A tryptophan on a loop is the landmark of this site on the DUF192 domain-containing protein from the SAR116 cluster. Around it lie a short helix and loops bearing arginines and lysines. The structures and binding outcomes described here are all computed, not measured.

Target: MLVWSGGHVWAAERPDFEHAIIELDRGDGVILTFDVELAVTPRQQAYGLMHVANLPAAAGMLFIFKGERQRSFWMKNTLIPLDILFFDRGGGFVSAAQNAVPHSLESRLSAGPARYVLEINGGLMEKLGIGEATRLILPLQSTP

Starting 72-residue minibinder: MTLEEKIKAANFRELYFIYREQKRNGKLNQEVADLLFDRYIELVDAAGGELSEEFERYSAPFNGGVSEEDLQ

Predicted complex (target, then binder):
Amino acid sequence: MLVWSGGHVWAAERPDFEHAIIELDRGDGVILTFDVELAVTPRQQAYGLMHVANLPAAAGMLFIFKGERQRSFWMKNTLIPLDILFFDRGGGFVSAAQNAVPHSLESRLSAGPARYVLEINGGLMEKLGIGEATRLILPLQSTP
Amino acid sequence: MTLEEKIKAANFRELYFIYREQKRNGKLNQEVADLLFDRYIELVDAAGGELSEEFERYSAPFNGGVSEEDLQ
Repeated sequence: MLVWSGGHVWAAERPDFEHAIIELDRGDGVILTFDVELAVTPRQQAYGLMHVANLPAAAGMLFIFKGERQRSFWMKNTLIPLDILFFDRGGGFVSAAQNAVPHSLESRLSAGPARYVLEINGGLMEKLGIGEATRLILPLQSTP
Repeated sequence: MTLEEKIKAANFRELYFIYREQKRNGKLNQEVADLLFDRYIELVDAAGGELSEEFERYSAPFNGGVSEEDLQ
């Protein structure tokens, strides 16, 4: 039930997110596993991880877009540092913005077209050895 | 019209160019960002919660989309 609570009702209301287990294949035989919330609808994608004060180490958010295009992300109302990873439609690594600064309104632009964006705790790319050879592996996905 | 009035009357394309203007002029602050975000959500809801391909190209930074102008 949606409850209006002032001038920012939509901005204050966190949408429901479904969860999925995803894997990152580092490209060297190491497979990393994350339990992510799925941001699929425009409202989910706009809200993102806003107001999240604590993100467990193996948690994150996976943004799934219908199109493959260059992406611009900000850290509006985002309380913790994030690593933002951009992937193409085949799950190939495009680029990343590491340790994006909380509350920053600076645009974090992907280096090329991306269909998936993964947000995880800032610093995890370095800690876990996630680099340019990394591939995103999605569960039970049909190939277009 | 004031900036707030412009934002509250904007369609997707107009909202995006207001965002870019404020950002490029160093005037994008939390108050302006809140107004932009609230209007964006209103437009998404009015469109039935989905974005056409046309509107997706004007969705940065809210939905990650980027116009060709931002790529230059």

The binder lays its third helix against target Pro42, Arg43, Ala46 and Lys76, and runs a loop past target Trp74 and Ser72. Each mutant is made from the parent, the best design so far, and compared with it. Residues are the binder's unless assigned to the target.

The first mutant is p.Asn29Phe + p.Phe37Glu + p.Leu51Lys + p.Leu71His. Phe37 rests on target Ala11, Ala46, Met50 and Lys76, and Leu51 on target Pro42, while Asn29 and Leu71 graze target Leu105 and Gln70, respectively. Per the model, the set probably impairs recognition severely. No reliable placement emerges. Putting charges on two greasy contacts is a plausible cause, though no swap is isolated.

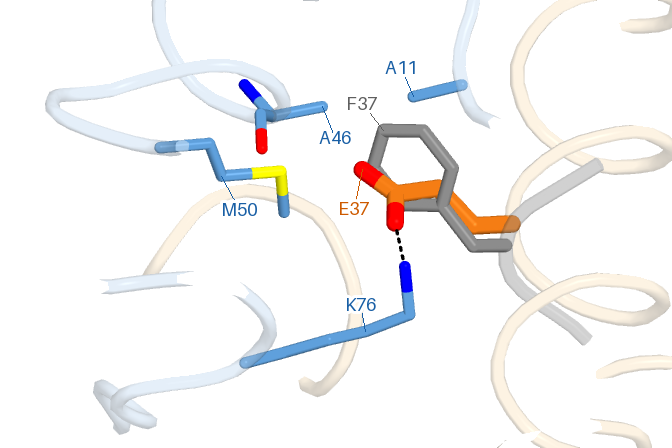
The p.Phe37Glu swap by target Ala11, Ala46, Met50 and Lys76, with the old side chain gray, the new one orange and target residues blue. Each close-up shows one of several predicted models, with close polar atoms joined by dashes; the text follows the consensus of the predictions, so the two can differ.

In p.Val66Pro, the outgoing valine lies along target Gln70, Arg71 and Ser72, with a backbone hydrogen bond to that glutamine. The variant is predicted to bind about as strongly as the parent, which stays. Proline has no amide hydrogen to donate and only brushes target Arg69 and Gln70. Its neighbours may compensate: Gly65 bonds to the backbone of target Ser72, and Ser67 meets target Leu109.

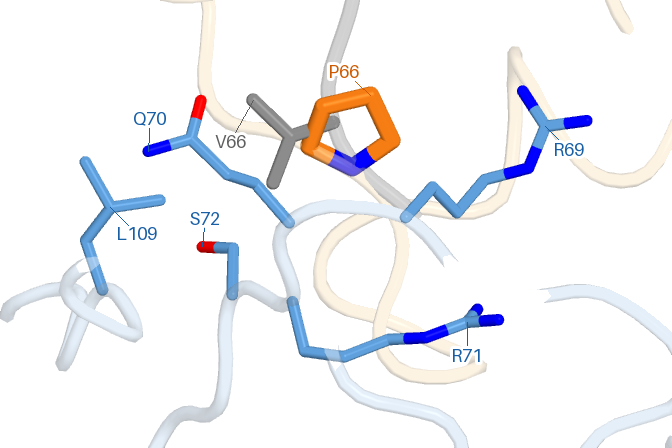
The p.Val66Pro swap with target Arg69, Gln70, Arg71, Ser72 and Leu109.

The swap p.Phe55Asp replaces a fourth-helix residue with no lasting target contact. All told, the variant is expected to bind more strongly, and it becomes the parent. The aspartate makes no lasting contact either, so contacts do not explain the gain. Extra negative charge might suit this basic site from a distance.

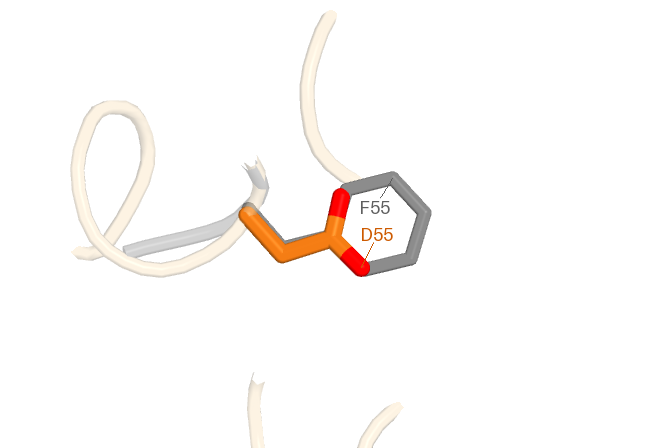
The p.Phe55Asp swap, with no target residue near enough to draw.

Next is p.Phe37Lys + p.Val44Thr + p.Glu50Asp + p.Arg57Asp. Phe37 covers target Ala46, Met50 and Lys76, and Val44 sits on target Pro42. Glu50 skims target Pro42 and Lys66, and Arg57 leans on the like-charged target Arg69. In the model, recognition suffers badly, and the parent stands. The binder docks differently, with Lys37 on target Leu140 and Thr44 on target Val40, while Asp50 and Asp57 touch little or nothing. The third helix may have lost the nonpolar face that positions it.

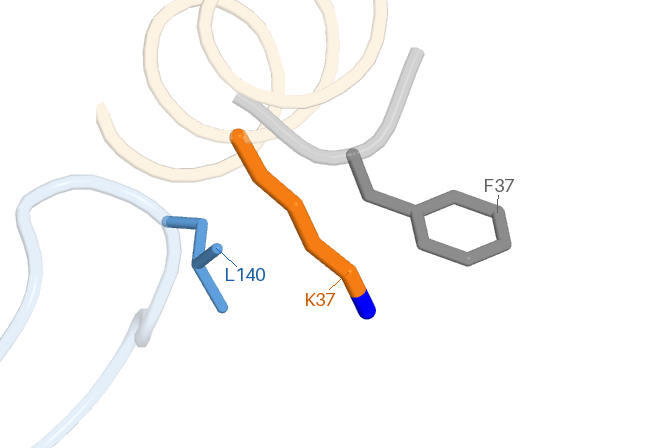
The p.Phe37Lys swap by target Leu140, with the old binder laid onto the new pose.

With p.Asp70Glu, a loop residue that makes no steady contact grows by one methylene. Computed binding is about as strong as the parent's, and the swap is not kept. Tyr19 now meets target Trp74, but Glu70 finds no partner, which fits a neutral result.

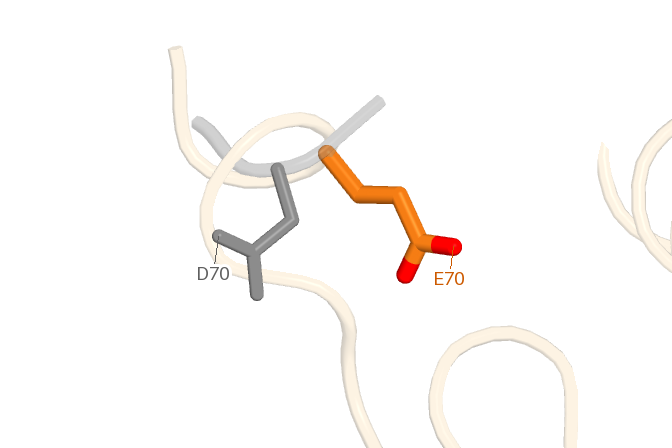
The p.Asp70Glu swap, with the old binder laid onto the new pose and no target residue close enough to show.

In p.Gly65Lys, the original glycine lightly touches target Gln70 and Arg71. On balance, the variant is predicted to bind more weakly, and it is set aside. The lysine reaches target Phe65, but Glu56 loses its salt bridge to target Arg71, and Arg57 leaves target Arg69. The lost bridge may account for the cost in this setting.

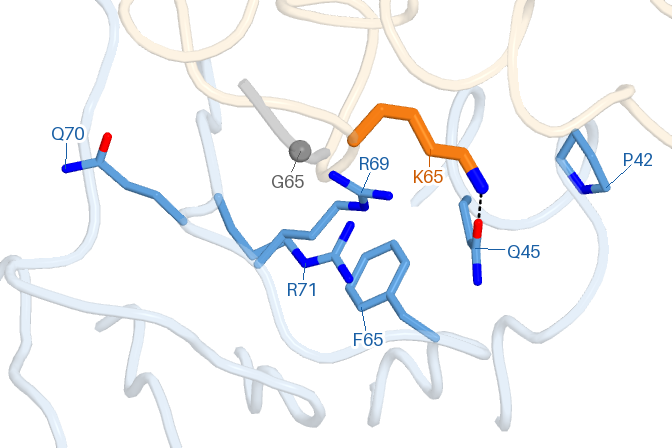
The p.Gly65Lys swap among target Gln45, Phe65, Arg69, Gln70 and Arg71.

The p.Val66Pro swap returns, now in the Asp55 parent, where the valine rests on target Ser72. The model suggests it leaves recognition intact, and the parent is unchanged. Proline just reaches target Gln70, and Gly64 loses its backbone bond to target Ser72. The loop seems able to shift at little cost.

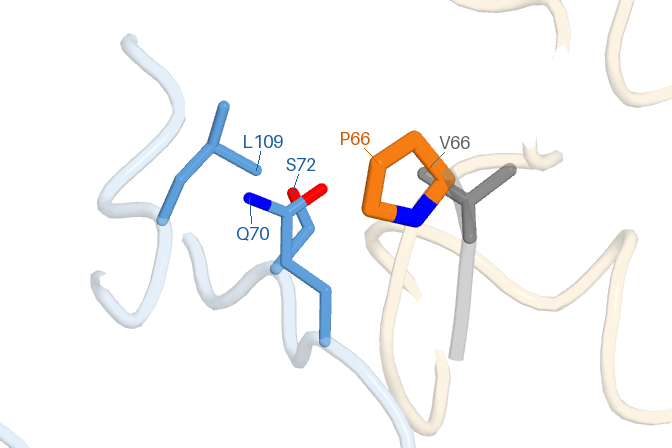
The p.Val66Pro swap beside target Gln70, Ser72 and Leu109.

The following mutant is p.Asn29Ile + p.Phe37Lys + p.Glu56Asn + p.Ala60Gln. Phe37 lies on target Ala46, Met50 and Lys76, and Glu56 pairs with target Arg71. Asn29 grazes target Leu105, and Ala60 target Ser72. Predicted binding falls far below that of the parent, which stays. Lys37 keeps the ring's neighbours and hydrogen-bonds to the backbone of target Ala46, but Phe62 loses its own bond there. Asn56 forms no salt bridge, Ile41 leaves target Arg43, and Gln30 trades target Asn77 for His103. Lysine may be a poor substitute for a ring so near target Lys76, though the other swaps could share the blame.

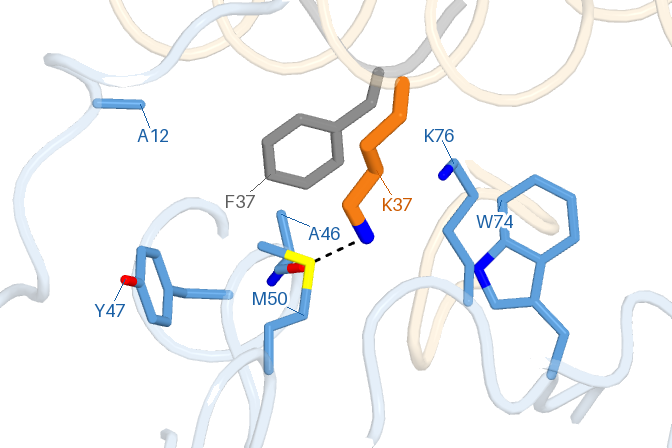
The p.Phe37Lys swap amid target Ala46, Tyr47, Met50, Trp74 and Lys76.

In p.Glu42Gln + p.Gly65Lys + p.Val66Pro + p.Asp70Glu, Glu42 and Asp70 start without steady contacts. Gly65 brushes target Gln70 and Arg71, and Val66 rests on target Ser72. Taken together, the variant is predicted to bind more strongly, and all four swaps pass into the new parent. Pro66 nestles against target Gln70, Arg71, Ser72 and Leu109, Glu70 hydrogen-bonds to target Ser72, and Phe37 adds target Tyr47. Gln42 stays clear of the target.

A better-seated loop may outweigh both the placement of Lys65 near target Arg69 and the loss of the Glu56 salt bridge. None of the three loop swaps helps alone, so the gain may lie in their combination or in Gln42.

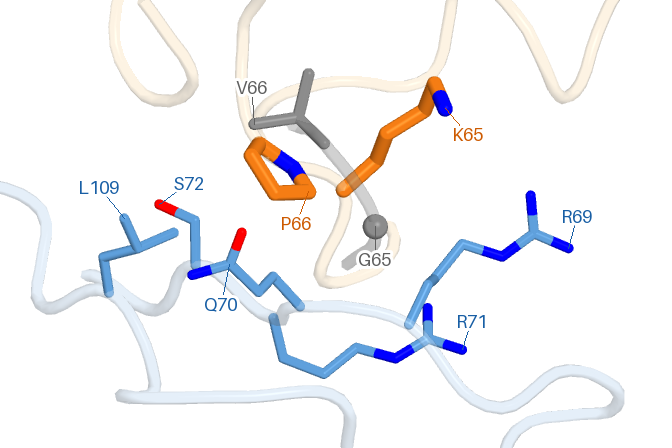
The p.Val66Pro and p.Gly65Lys swaps with target Arg69, Gln70, Arg71, Ser72 and Leu109.

The swap p.Gly64Arg alters a residue whose backbone bonds to that of target Ser72. According to the model, it probably harms recognition greatly, and it is dropped. Arg64 lies against target Arg69 and near Arg71, the backbone bond is gone, and Pro66 lifts off target Gln70 and Ser72. Charge repulsion and added bulk likely unseat the loop.

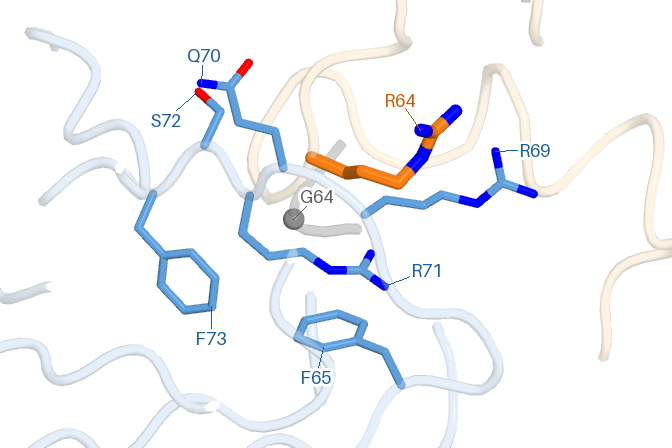
The p.Gly64Arg swap near target Arg69, Gln70, Arg71, Ser72 and Phe73.

In p.Ala33Phe, the starting methyl group tucks against target Lys76 and Leu105. The variant is expected to bind far less strongly than the parent, and Ala33 stays. The model finds no dependable complex, suggesting that a ring does not fit where the helix approaches so closely.

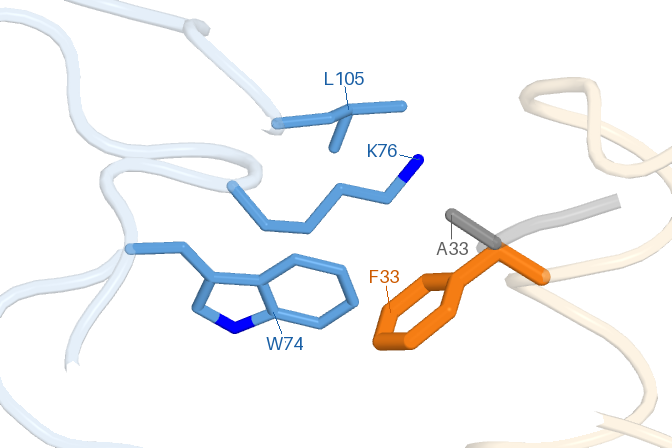
The p.Ala33Phe swap facing target Trp74, Lys76 and Leu105.

Then comes p.Phe37Tyr + p.Gln42Leu + p.Phe62Asp + p.Pro66His. Phe37 contacts target Ala46, Tyr47, Met50 and Lys76, and Gln42 has no steady partner. Phe62 bonds to the backbone of target Ala46 and lies on target Trp74, while Pro66 sits along target Gln70 to Ser72 and Leu109. Overall, modelled binding is much weaker, and the parent holds. The binder shifts. Tyr37 keeps most of the old contacts, but Asp62 leaves target Ala46 and Trp74 for a backbone bond with Ser72, and His66 makes only glancing contact. Lost loop packing is a likely contributor.

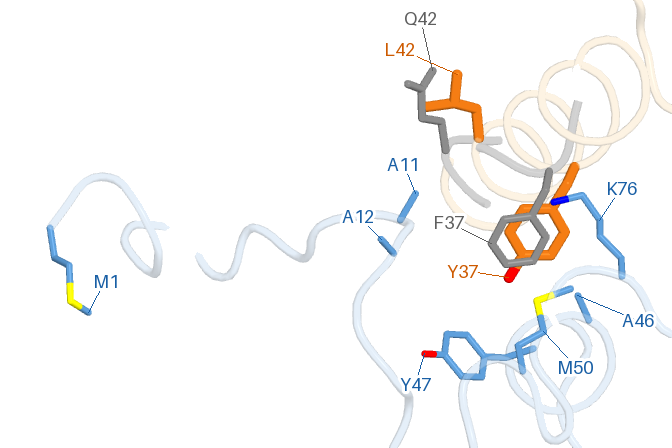
The p.Phe37Tyr and p.Gln42Leu swaps, with target Ala46, Tyr47, Met50 and Lys76 among the residues drawn.

Of the residues replaced in p.Ala9Ser + p.Phe12Pro + p.Asn29Asp + p.Gln42Glu, only Asn29 reaches the target, faintly, at Leu105. The model indicates that the set probably impairs recognition, and it is not kept. The new residues touch no more than the old, and Leu51 slips off target Pro42. Proline might disturb the second helix, but the contacts say little about the cause.

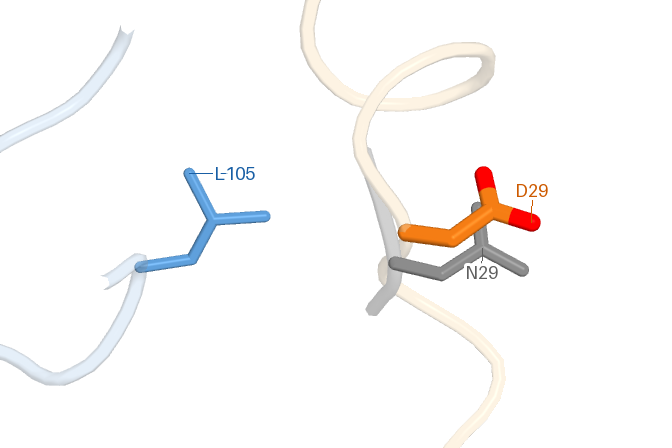
The p.Asn29Asp swap next to target Leu105.

The p.Ala33Trp mutant revisits the alanine against target Lys76 and Leu105. Its predicted binding is far weaker than the parent's, so it is discarded. No trustworthy docking appears, presumably because the indole is too large for the gap.

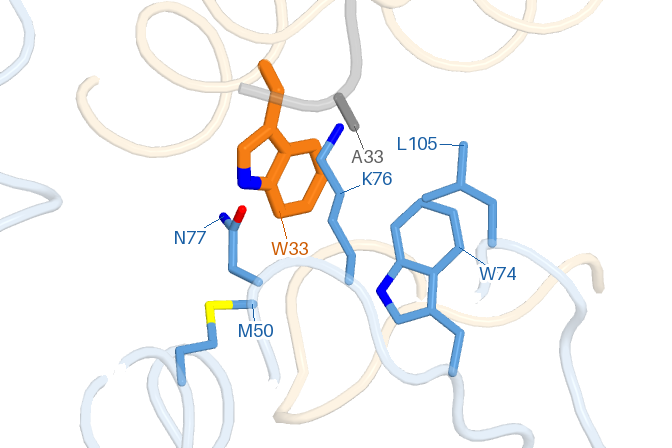
The p.Ala33Trp swap with target Met50, Trp74, Lys76, Asn77 and Leu105.

In p.Ala33Ile, that same contact with target Lys76 and Leu105 is given a branched aliphatic side chain. All told, the variant is computed to bind much more weakly, and the alanine remains. Again the binder has no reliable placement. Size, more than aromatic character, seems to be the problem at this position.

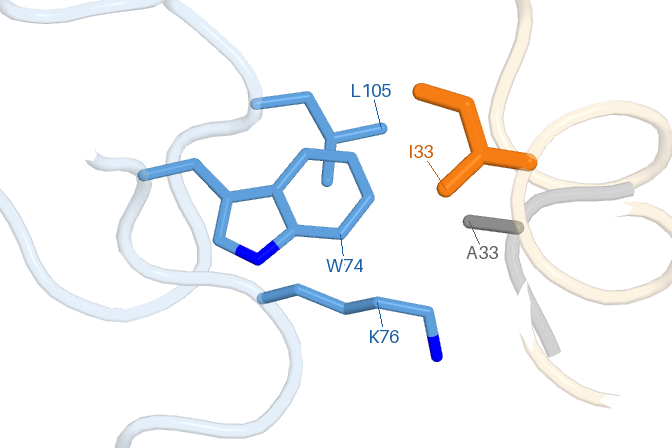
The p.Ala33Ile swap against target Trp74, Lys76 and Leu105.

Another mutant carries p.Phe12Ile + p.Gln30Glu + p.Asp45Glu + p.Pro61Phe. Phe12 has no steady contact, Gln30 hydrogen-bonds to target Asn77, Asp45 pairs with target Arg43, and Pro61 rests on target Trp74. Per the model, recognition is probably much impaired, and the parent is retained. The binder moves, and although Glu45 keeps the salt bridge, Glu30 loses target Asn77, Phe61 only skims target Trp74, and Gly64 lets go of target Ser72. Glutamate lacks glutamine's side-chain donor and phenylalanine lacks proline's rigidity, so either could contribute.

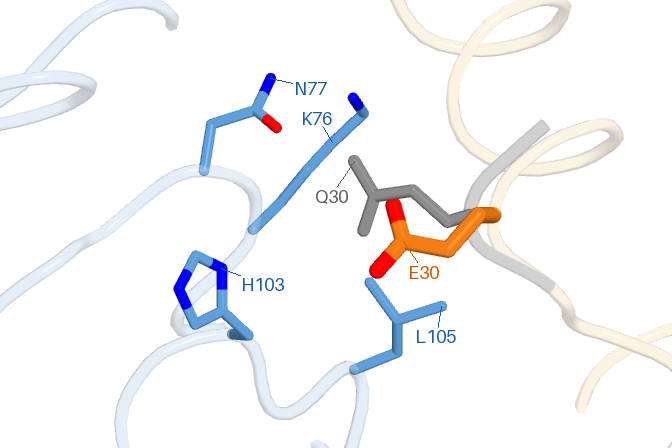
The p.Gln30Glu swap near target Lys76, Asn77, His103 and Leu105.

In p.Gly49Met, the original loop glycine grazes target Thr41 and Pro42. The variant is predicted to bind far less strongly than the parent, which stays. Met49 settles on target Thr41 and Val44 gains target Arg43, so contacts do not explain the drop. The turn after the third helix may need a backbone shape that glycine adopts most easily.

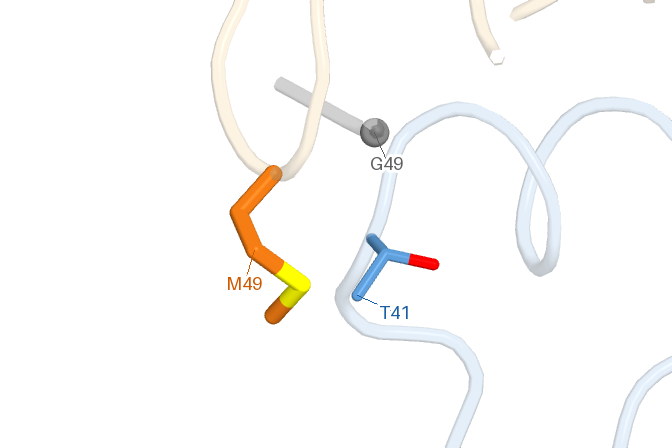
The p.Gly49Met swap beside target Thr41.

The best design overall carries p.Glu42Gln + p.Phe55Asp + p.Gly65Lys + p.Val66Pro + p.Asp70Glu. It is predicted to bind more strongly than the start, with a confidently modelled interface.

Final sequence: MTLEEKIKAANFRELYFIYREQKRNGKLNQEVADLLFDRYIQLVDAAGGELSEEDERYSAPFNGKPSEEELQ

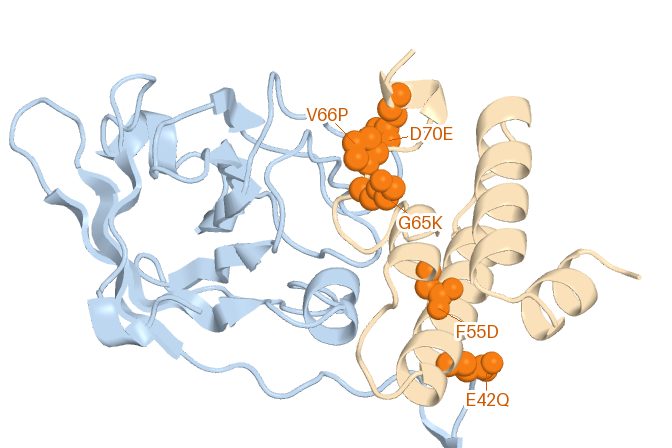
The final complex, with the target pale blue, the binder pale orange and side chains that differ from the start as orange spheres.

For this target, the predictions favor a close-fitting helix with a largely nonpolar face. Position 33 should stay as small as alanine against target Lys76 and Leu105. Phe37 covers target Ala46, Tyr47 and Met50, and Val44 and Leu51 cover target Pro42. Every mutant that replaces Phe37 fares much worse, though always alongside other swaps. Polar partners flank this face: Gln30 with target Asn77, and the acids Asp34, Asp45 and Glu50 with target Lys76, Arg43 and Lys66, respectively.

In the loop, the predictions favor keeping Pro61 and Phe62 on target Trp74 and glycine at 64 against target Ser72. Pro66 and Glu70 are favored only as part of the set with Lys65 and Gln42. Away from direct contact, aspartate is preferred to phenylalanine at 55. The changes to avoid are bulk at 33, methionine in place of Gly49, arginine at 64 beside the target's arginines, lysine at 65 on its own, and probably any charge in the nonpolar contacts.